# A nanobody against a Telmatospirillum anti-anti-sigma factor

The nanobody covers a surface near the N-terminus of the Telmatospirillum anti-anti-sigma factor, where a β-strand lies beside a helix. The strand offers backbone groups for hydrogen bonding, aliphatic side chains lie between strand and helix, and the adjoining loops are rich in aspartate.

Target sequence: MDQSDDTCVTLVLDDARTVATADETLLLLREALHQDLPVTIDCTALTASDLSFIQLLLAGQRAFSAAGRDLAVRATEGGPLEAALKAGGFLGSSDICDFITFTA

Starting nanobody: QVQLVESGGGLVQAGDSLRLACAASGITLSGYSMGWFRQAPGKEREYIARINRTGRLTYYADSVKGRYTISRDNAKNTAYLQMNSLKPEDTANYYCAADWDGPFGITEESVEYWGQGTQVTVSS

Co-folded model of the target and the binder:
């Protein structure tokens, strides 16, 4: 049984992940789900985020959970995703905090 | 017609790094997932890394995770494997592979094109 923090598949989501790029982000999340493996989303190079990206991450987490697979997200402490989560009031939510790890 | 040519192999010491390159001719790599396999003497070929067309989705086998990094430069029609913290157990013939663009196959049966291989030998 592998219990490491790392998954064997990584999806990089960089640049701006906002409503303007949401269609691309959705397609990338669908591709990741299709791998039938646990996935880590690497958001450490993100330059912008908004509510649409948060909703896509939540929808992605629900889809992975329904398929019995792990989804993890890595983001930069103080970065765009944390700022969007704070602005939206999500940082106290267990729905989002359980699968996102912030690193310095 | 179609060729994948690996380069960058050689003899190194444990703890060293190497960067392998896989240059393609006769096809445009941007339409393919690219992978690296390795085969040590007397062992089965191992699928060690894969990267999708855009470079955003990657796979690594547990044996190399954290030490190897796959990348691609579609403008140069080339894929790469950066290998750090090399161990004697990494000694093998390394093959690059172009895989049809679909769900990640973790088997060699999905490979359309193979390189001829480059030898990496890691001495202690």
């Amino acid at each position: 049984m592998d219990q490491s923090d790392d998954t064997c598949v990584t999806l990089v989501l960089d640049d701006a992940r906002t409503v303007a790029t949401a269609d691309e982000t959705l397609l990338l999340l669908r591709e990741a789900l299709h791998q039938d493996l646990p996935v880590t989303i690497d958001c450490t190079a993100l330059t912008a985020s908004d509510l649409s990206f948060i909703q896509l991450l939540l929808a992605g987490q629900r889809a992975f959970s329904a398929a019995g697979r792990d989804l993890a997200v890595r983001a930069t402490e103080g970065g765009p995703l944390e700022a969007a989560l704070k602005a939206g009031g999500f940082l106290g939510s267990s729905d989002i905090c359980d699968f996102i790890t912030f690193t310095a | 017609q179609v060729q994948l040519v690996e380069s960058g192999g050689g003899l190194v010491q444990a703890g060293d790094s190497l960067r392998l390159a896989c240059a393609a001719s006769g096809i445009t790599l941007s339409g393919y997932s690219m992978g690296w396999f390795r085969q040590a003497p007397g062992k089965e070929r191992e699928y060690i890394a894969r990267i999708n067309r855009t470079g955003r989705l990657t796979y690594y086998a547990d044996s190399v995770k954290g030490r190897y990094t796959i990348s691609r430069d579609n403008a140069k029609n080339t894929a790469y494997l950066q290998m750090n913290s090399l161990k004697p157990e990494d000694t093998a013939n390394y093959y690059c592979a172009a895989d049809w663009d679909g769900p990640f196959g973790i088997t060699e049966e999905s490979v359309e094109y193979w390189g001829q291989g480059t030898q990496v030998t890691v001495s202690s």

All structures and changes in binding described here come from prediction, and none has been measured. Residues are numbered sequentially along each chain, without an antibody numbering scheme.

In the starting model, nanobody residues R56, T58 and Y60 pair backbone to backbone with target V12, T10 and C8, respectively. CDR2 also reaches the helix, where its N52 hydrogen-bonds to target E31, while P103 in CDR3 rests against target H34. Every mutation is in the nanobody, and each variant is built from and compared with the incumbent, the best design up to that point.

## CDR2 along the target strand

L57F enlarges a CDR2 leucine that lies between the target's strand and helix, against V9, L11, E31, A32 and Q35. The variant is predicted to bind more weakly than the starting design. It has no reliable pose, so its contacts are unknown, but a rigid aromatic ring may fit this space less well than leucine.

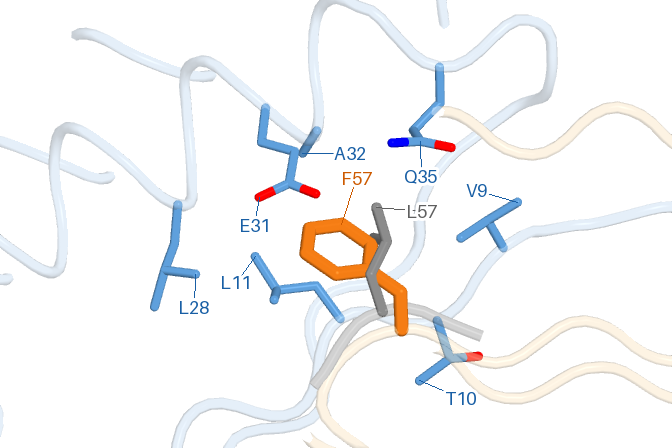
L57F among target V9, L11, E31, A32 and Q35, with the old side chain in gray, the new one in orange and target residues in blue. Dashes in these pictures mark polar contacts in a single prediction; the description keeps to bonds found in a majority of the models.

R56V, Y59W and P103S come together. Besides pairing with the strand, R56 forms a salt bridge with target D14 and leans on L28, close to the like charge of R17. Y59 touches target C8, and P103 touches H34. Predicted affinity is lower, and the starting design stays. The variant cannot be placed with confidence. Losing the salt bridge is one plausible cost, though any of the mutations could be responsible.

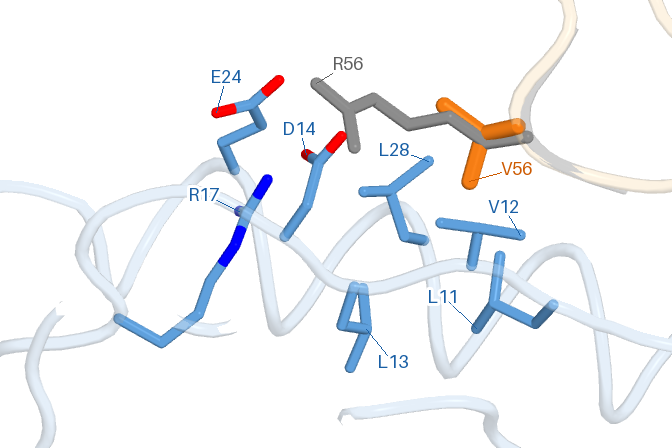
R56V near target V12, D14, R17 and L28, with the variant laid onto the earlier design's pose.

The next variant combines T54N, T58E and P103R. T54 has no steady partner, T58 pairs with target T10, and P103 lies against target H34. This combination comes out ahead in the prediction and becomes the incumbent. N54 grazes target L28, E58 keeps the backbone bond to T10, and R103 only brushes H34. These small differences do not explain the gain or single out a mutation.

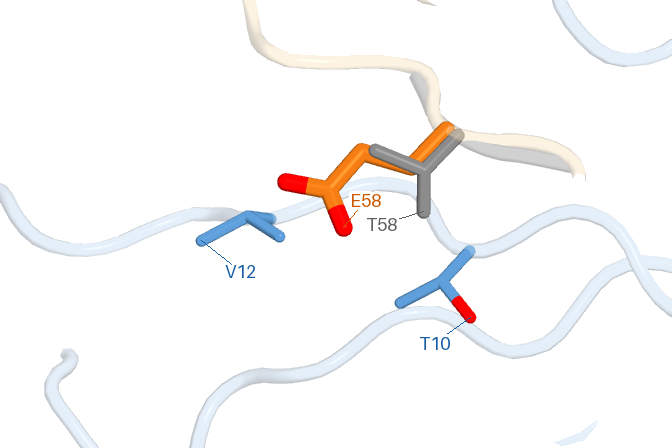
T58E beside target T10 and V12.

R56N, alone, replaces an arginine that now forms salt bridges with target D14 and D15 while still contacting V12 and L28. Predicted affinity falls sharply, and no dependable pose emerges. Asparagine can in principle make the same backbone pairing, so the loss probably reflects a side chain too short to cover L28 or reach the aspartate loop.

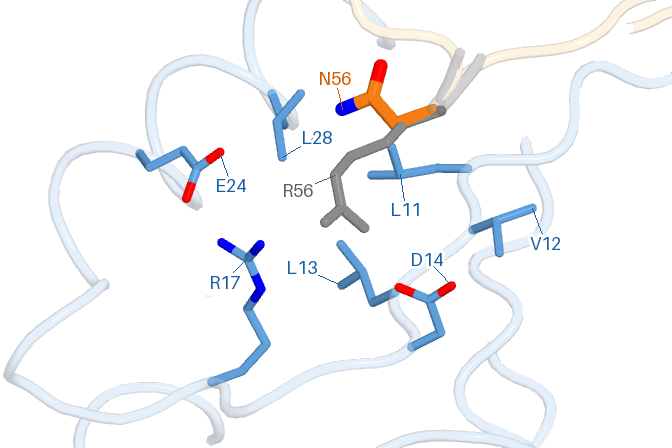
R56N overlaid on the earlier pose, near target V12, D14, R17 and L28.

N52R, L57P and Y59L all fall in CDR2. In the incumbent, N52 hydrogen-bonds to target E31, L57 nestles against L11, E31 and A32, and Y59 touches L37. The variant is predicted to bind far more weakly, and its placement is uncertain. Proline is a reasonable suspect, since it constrains the backbone between residues that pair with the target strand, but its effect is not isolated.

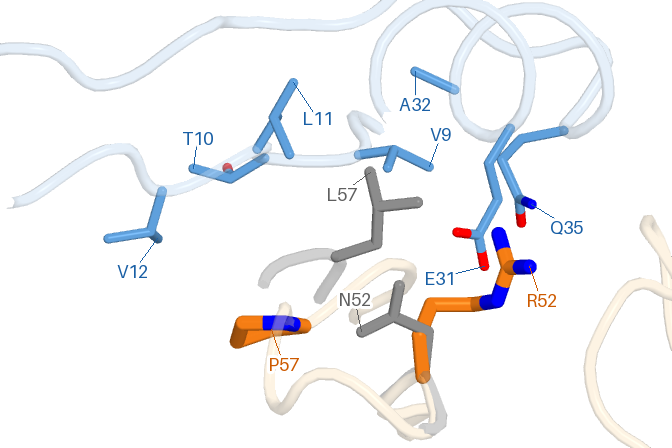
L57P and N52R overlaid on the earlier pose, with target V9, L11, E31, A32 and Q35.

## CDR2 and CDR3 around the helix

R56Y, R103Y and I106G alter both loops. R56 holds target V12, D14, D15 and L28, whereas R103 and I106 make only glancing contact with target H34 and L37. The variant comes out far behind in the prediction. With no trustworthy pose, the loss cannot be divided among the tyrosines and the removal of the isoleucine side chain.

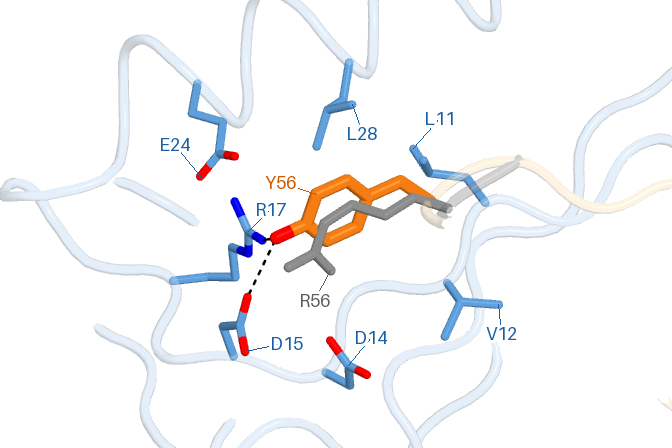
R56Y with target V12, D14, D15, R17 and L28.

L57R arrives with D101S and G105S. L57 sits against target L11, E31 and A32, D101 is near the like charge of E31, and G105 skims H34 and Q35. Predicted affinity is much lower, with no well-defined pose. Placing a charge among the target's aliphatic side chains may cost more than any relief of repulsion at E31 returns.

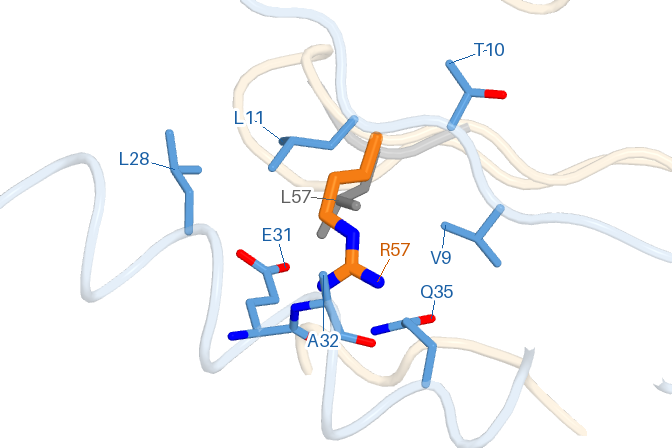
L57R overlaid on the earlier pose, among target V9, L11, E31, A32 and Q35.

Another variant joins L57Y and R103F to D101S. It replaces the same leucine between strand and helix, the arginine that brushes target H34, and the aspartate near target E31. It too is predicted to bind far more weakly and cannot be placed reliably. Together with L57F, this suggests that position 57 accommodates aromatic rings poorly, although the accompanying mutations may contribute.

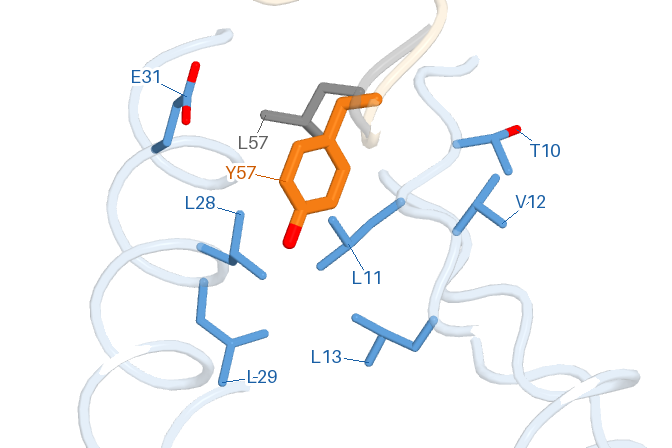
L57Y overlaid on the earlier pose, near target L11, L13, L28 and E31.

S33N, R56Y and G102D are tried together. Neither S33 in CDR1 nor G102 in CDR3 has a steady target contact, while R56 bridges to target D14 and D15, close to R17. The variant is predicted to bind much more tightly, and all three mutations pass into the new incumbent.

Y56 keeps the backbone pairing with target V12, lies against L13, D15 and L28, and hydrogen-bonds to D15 and R17. Tyrosine plausibly suits this mixed patch because its ring covers the leucines and its hydroxyl can engage charged groups without repelling R17. D102 adds a backbone hydrogen bond to target Q35, and N33 still has no steady partner. Elsewhere, E58 meets target V12, R103 forms a salt bridge with D36, and F104 reaches V9. The credit belongs to the combination: R56Y also appears in a variant that falls far behind, so its companions evidently matter.

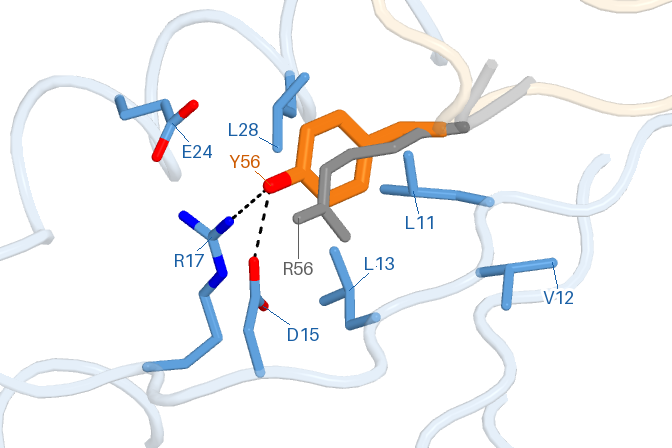
R56Y with target V12, L13, D15, R17 and L28.

## CDR3 and the loop after the helix

G105S adds a small polar side chain at a CDR3 position that now has no steady target contact. Predicted affinity is higher, and this variant takes over as incumbent. S105 settles against target D36, as does R103. Nanobody F104 shifts from target V9 to L37, and N54 gains a hydrogen bond to target E31. Serine may help both by touching D36 and by making the loop less flexible than glycine does.

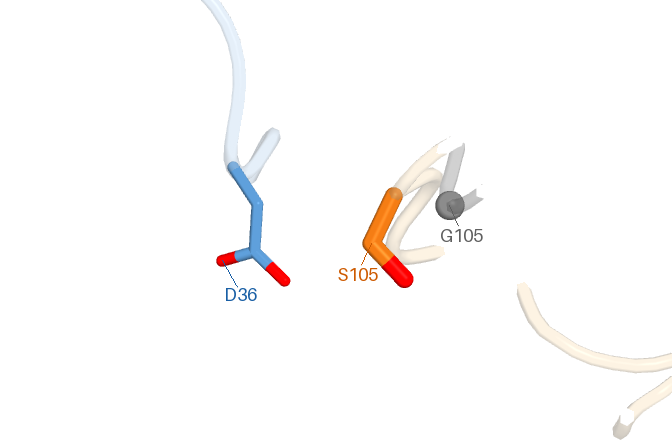
G105S beside target D36.

N54L, S105H and I106L change residues that contact target E31, D36 and L37, respectively. The variant comes out far behind in the prediction. L54 loses the hydrogen bond and H105 hardly reaches D36, although L106 still meets L37. R103 also loses its bond to the backbone of target H34 and its packing against D36. The missing polar group at 54 and the extra bulk at 105 are both plausible causes.

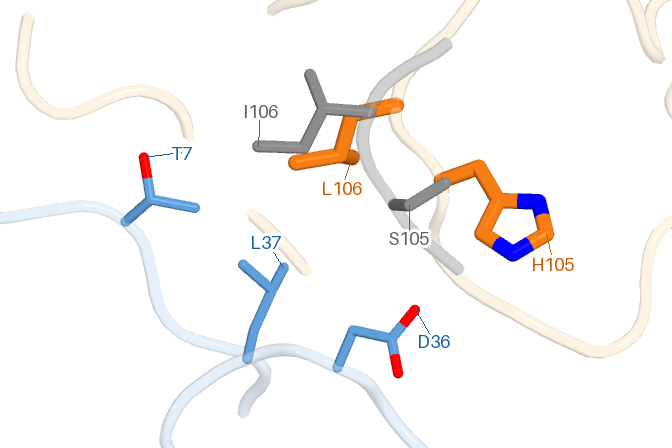
I106L and S105H with target T7, D36 and L37.

D101G removes a CDR3 side chain that has no steady target contact in the incumbent. The variant is predicted to bind much more weakly. Glycine makes no steady contact either, but Y56 loses target L13 and its bond to D15, framework K65 loses its bond to D6, and F104 gains V9 and Q35. D101 may help shape CDR3 and thereby influence how the whole nanobody sits.

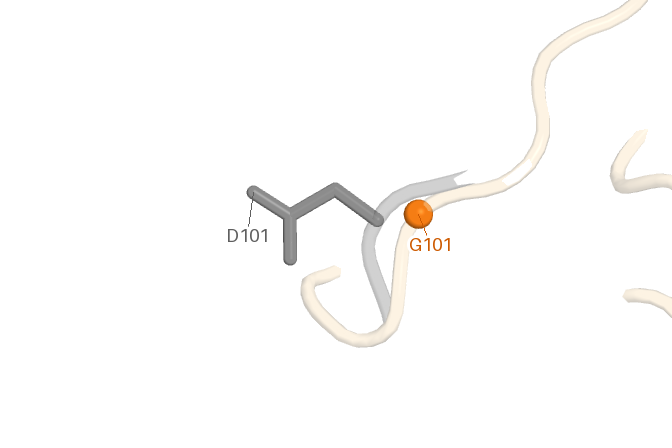
D101G, with no target residue close enough to be drawn.

I106G, now alone, strips away the side chain resting on target L37. Predicted affinity is far lower. That contact disappears, along with the bond from D102 to target Q35 and the contacts of Y56 with L13 and D15. A hydrophobic side chain here probably anchors CDR3. Its absence may also help account for the earlier loss when I106G accompanies R56Y and R103Y.

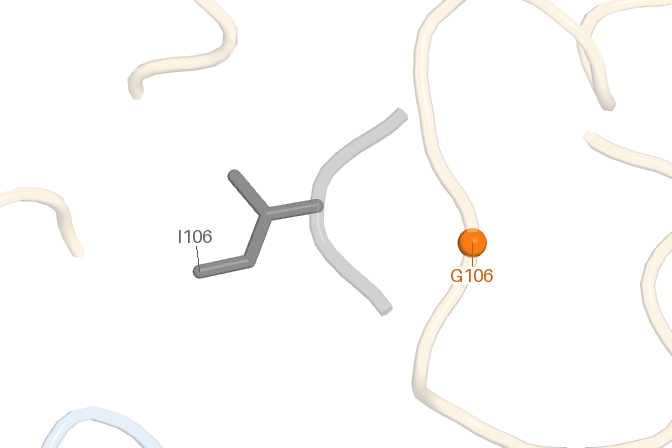
I106G, with the old binder laid onto the new pose and no target residue near enough to be drawn.

E112D shortens an acidic CDR3 residue that has no steady partner on the target. The prediction puts this variant far behind. D112 is likewise out of contact, while Y56 loses its hold on target L13 and D15, R103 packs less closely with D36, and F104 picks up V9 and Q35. An indirect effect on the loop is possible, but the contacts do not explain so large a loss from so conservative a change.

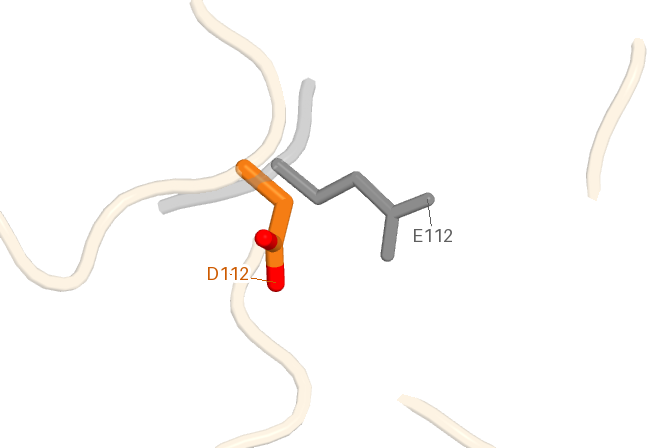
E112D, with no target residue within drawing distance.

R103I replaces an arginine that lies against target H34 and D36, hydrogen-bonding to the side chain and backbone of H34 and forming a salt bridge with D36. Predicted binding is much weaker. I103 only skims H34, Q35 and D36. In CDR2, Y56 again loses target L13 and D15, and L57 loses V9. This end of the helix appears to favor a long, positively charged hydrogen-bond donor.

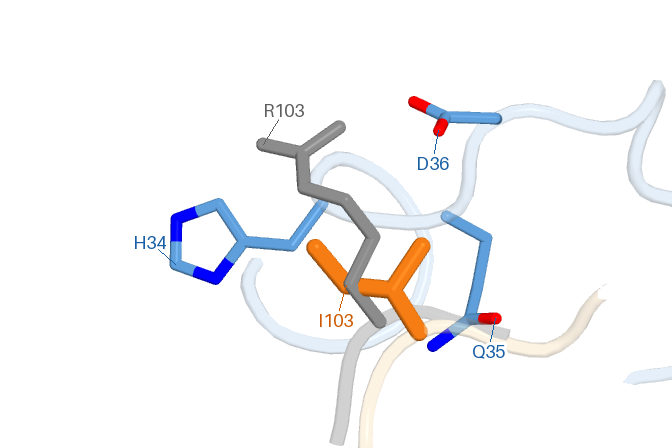
R103I beside target H34, Q35 and D36.

## Side chains over the strand and helix

Y56A removes the ring that covers target L13 and L28, along with the hydrogen bonds to D15 and R17. The variant is predicted to bind far more weakly. A56 retains only the backbone pairing with V12, and CDR3 gives up some contacts with target H34, Q35 and D36. Since the pairing survives, the tyrosine side chain itself seems to supply much of this position's value.

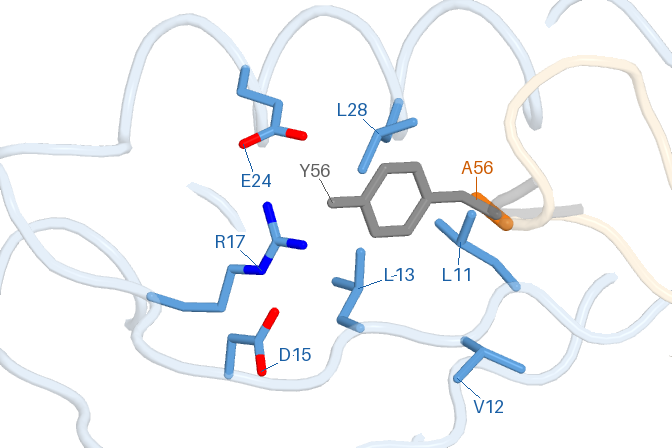
Y56A with target V12, L13, D15, R17 and L28.

L57D puts a carboxylate in place of the leucine that touches target V9, L11, E31 and Q35. Predicted affinity drops steeply, and the pose becomes uncertain. Aspartate would probably have to shed water beside hydrophobic residues while facing the negative charge of E31. Like the other substitutions here, it points to a need for leucine's shape as well as its nonpolar character.

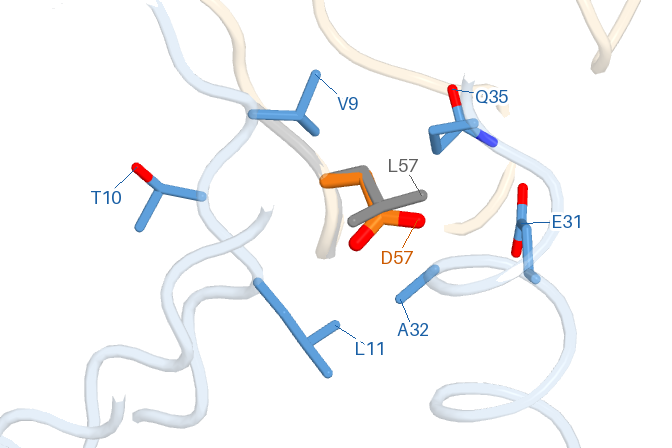
L57D overlaid on the earlier pose, among target V9, L11, E31 and Q35.

N52S, E58L and F104K span both loops. N52 hydrogen-bonds to target E31, and E58 pairs with T10 while touching V12. F104 makes backbone hydrogen bonds with target Q35 and D36 and rests on L37. The variant comes out far behind in the prediction. L58 preserves the contacts of glutamate, but S52 and K104 merely graze E31 and D36. Y56 also loses target L13 and D15, and K65 its bond to D6. The contacts implicate positions 52 and 104 more than 58, without separating them.

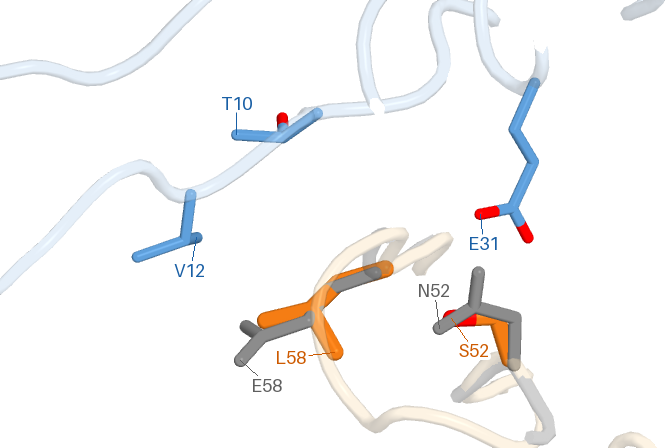
E58L and N52S with target T10, V12 and E31.

## The whole interface

The best design is the incumbent established by G105S, carrying S33N, T54N, R56Y, T58E, G102D, P103R and G105S. It is predicted to bind much more tightly than the starting nanobody, and its interface is modelled with confidence.

Final sequence: QVQLVESGGGLVQAGDSLRLACAASGITLSGYNMGWFRQAPGKEREYIARINRNGYLEYYADSVKGRYTISRDNAKNTAYLQMNSLKPEDTANYYCAADWDDRFSITEESVEYWGQGTQVTVSS

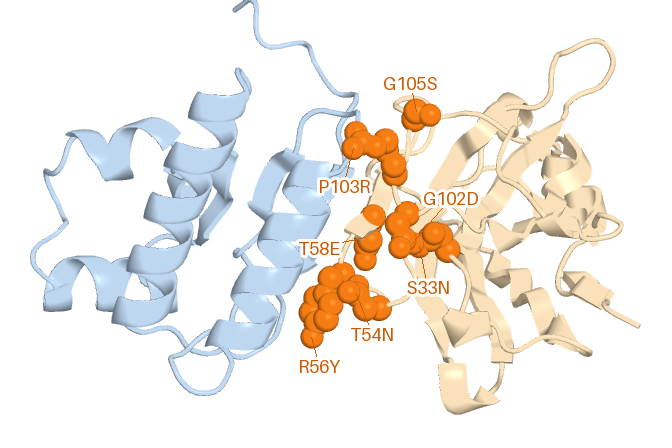
The final complex, with the target in pale blue, the nanobody in pale orange and side chains that differ from the start as orange spheres.

The predictions favor a binder whose CDR2 backbone pairs with target V12 and T10 through positions 56 and 58. Tyrosine at 56, in the context of the final CDR3, covers target L13 and L28 and bonds to D15 and R17. Leucine at 57 fits between strand and helix. Asparagines at 52 and 54 offer hydrogen bonds to target E31, though neither is tested alone.

In CDR3, the predictions favor arginine at 103 for target H34 and D36, a small serine at 105 against D36, and a hydrophobic side chain at 106 on L37. Phenylalanine at 104 shares that leucine, with less direct evidence for its importance.

The changes to avoid, on predicted affinity, are short side chains at 56, aromatic, charged or proline residues at 57, a hydrophobic replacement for R103, and glycine at 106. Nanobody D101 and E112 are also best kept: neither steadily touches the target, yet a single mutation at either greatly lowers predicted affinity.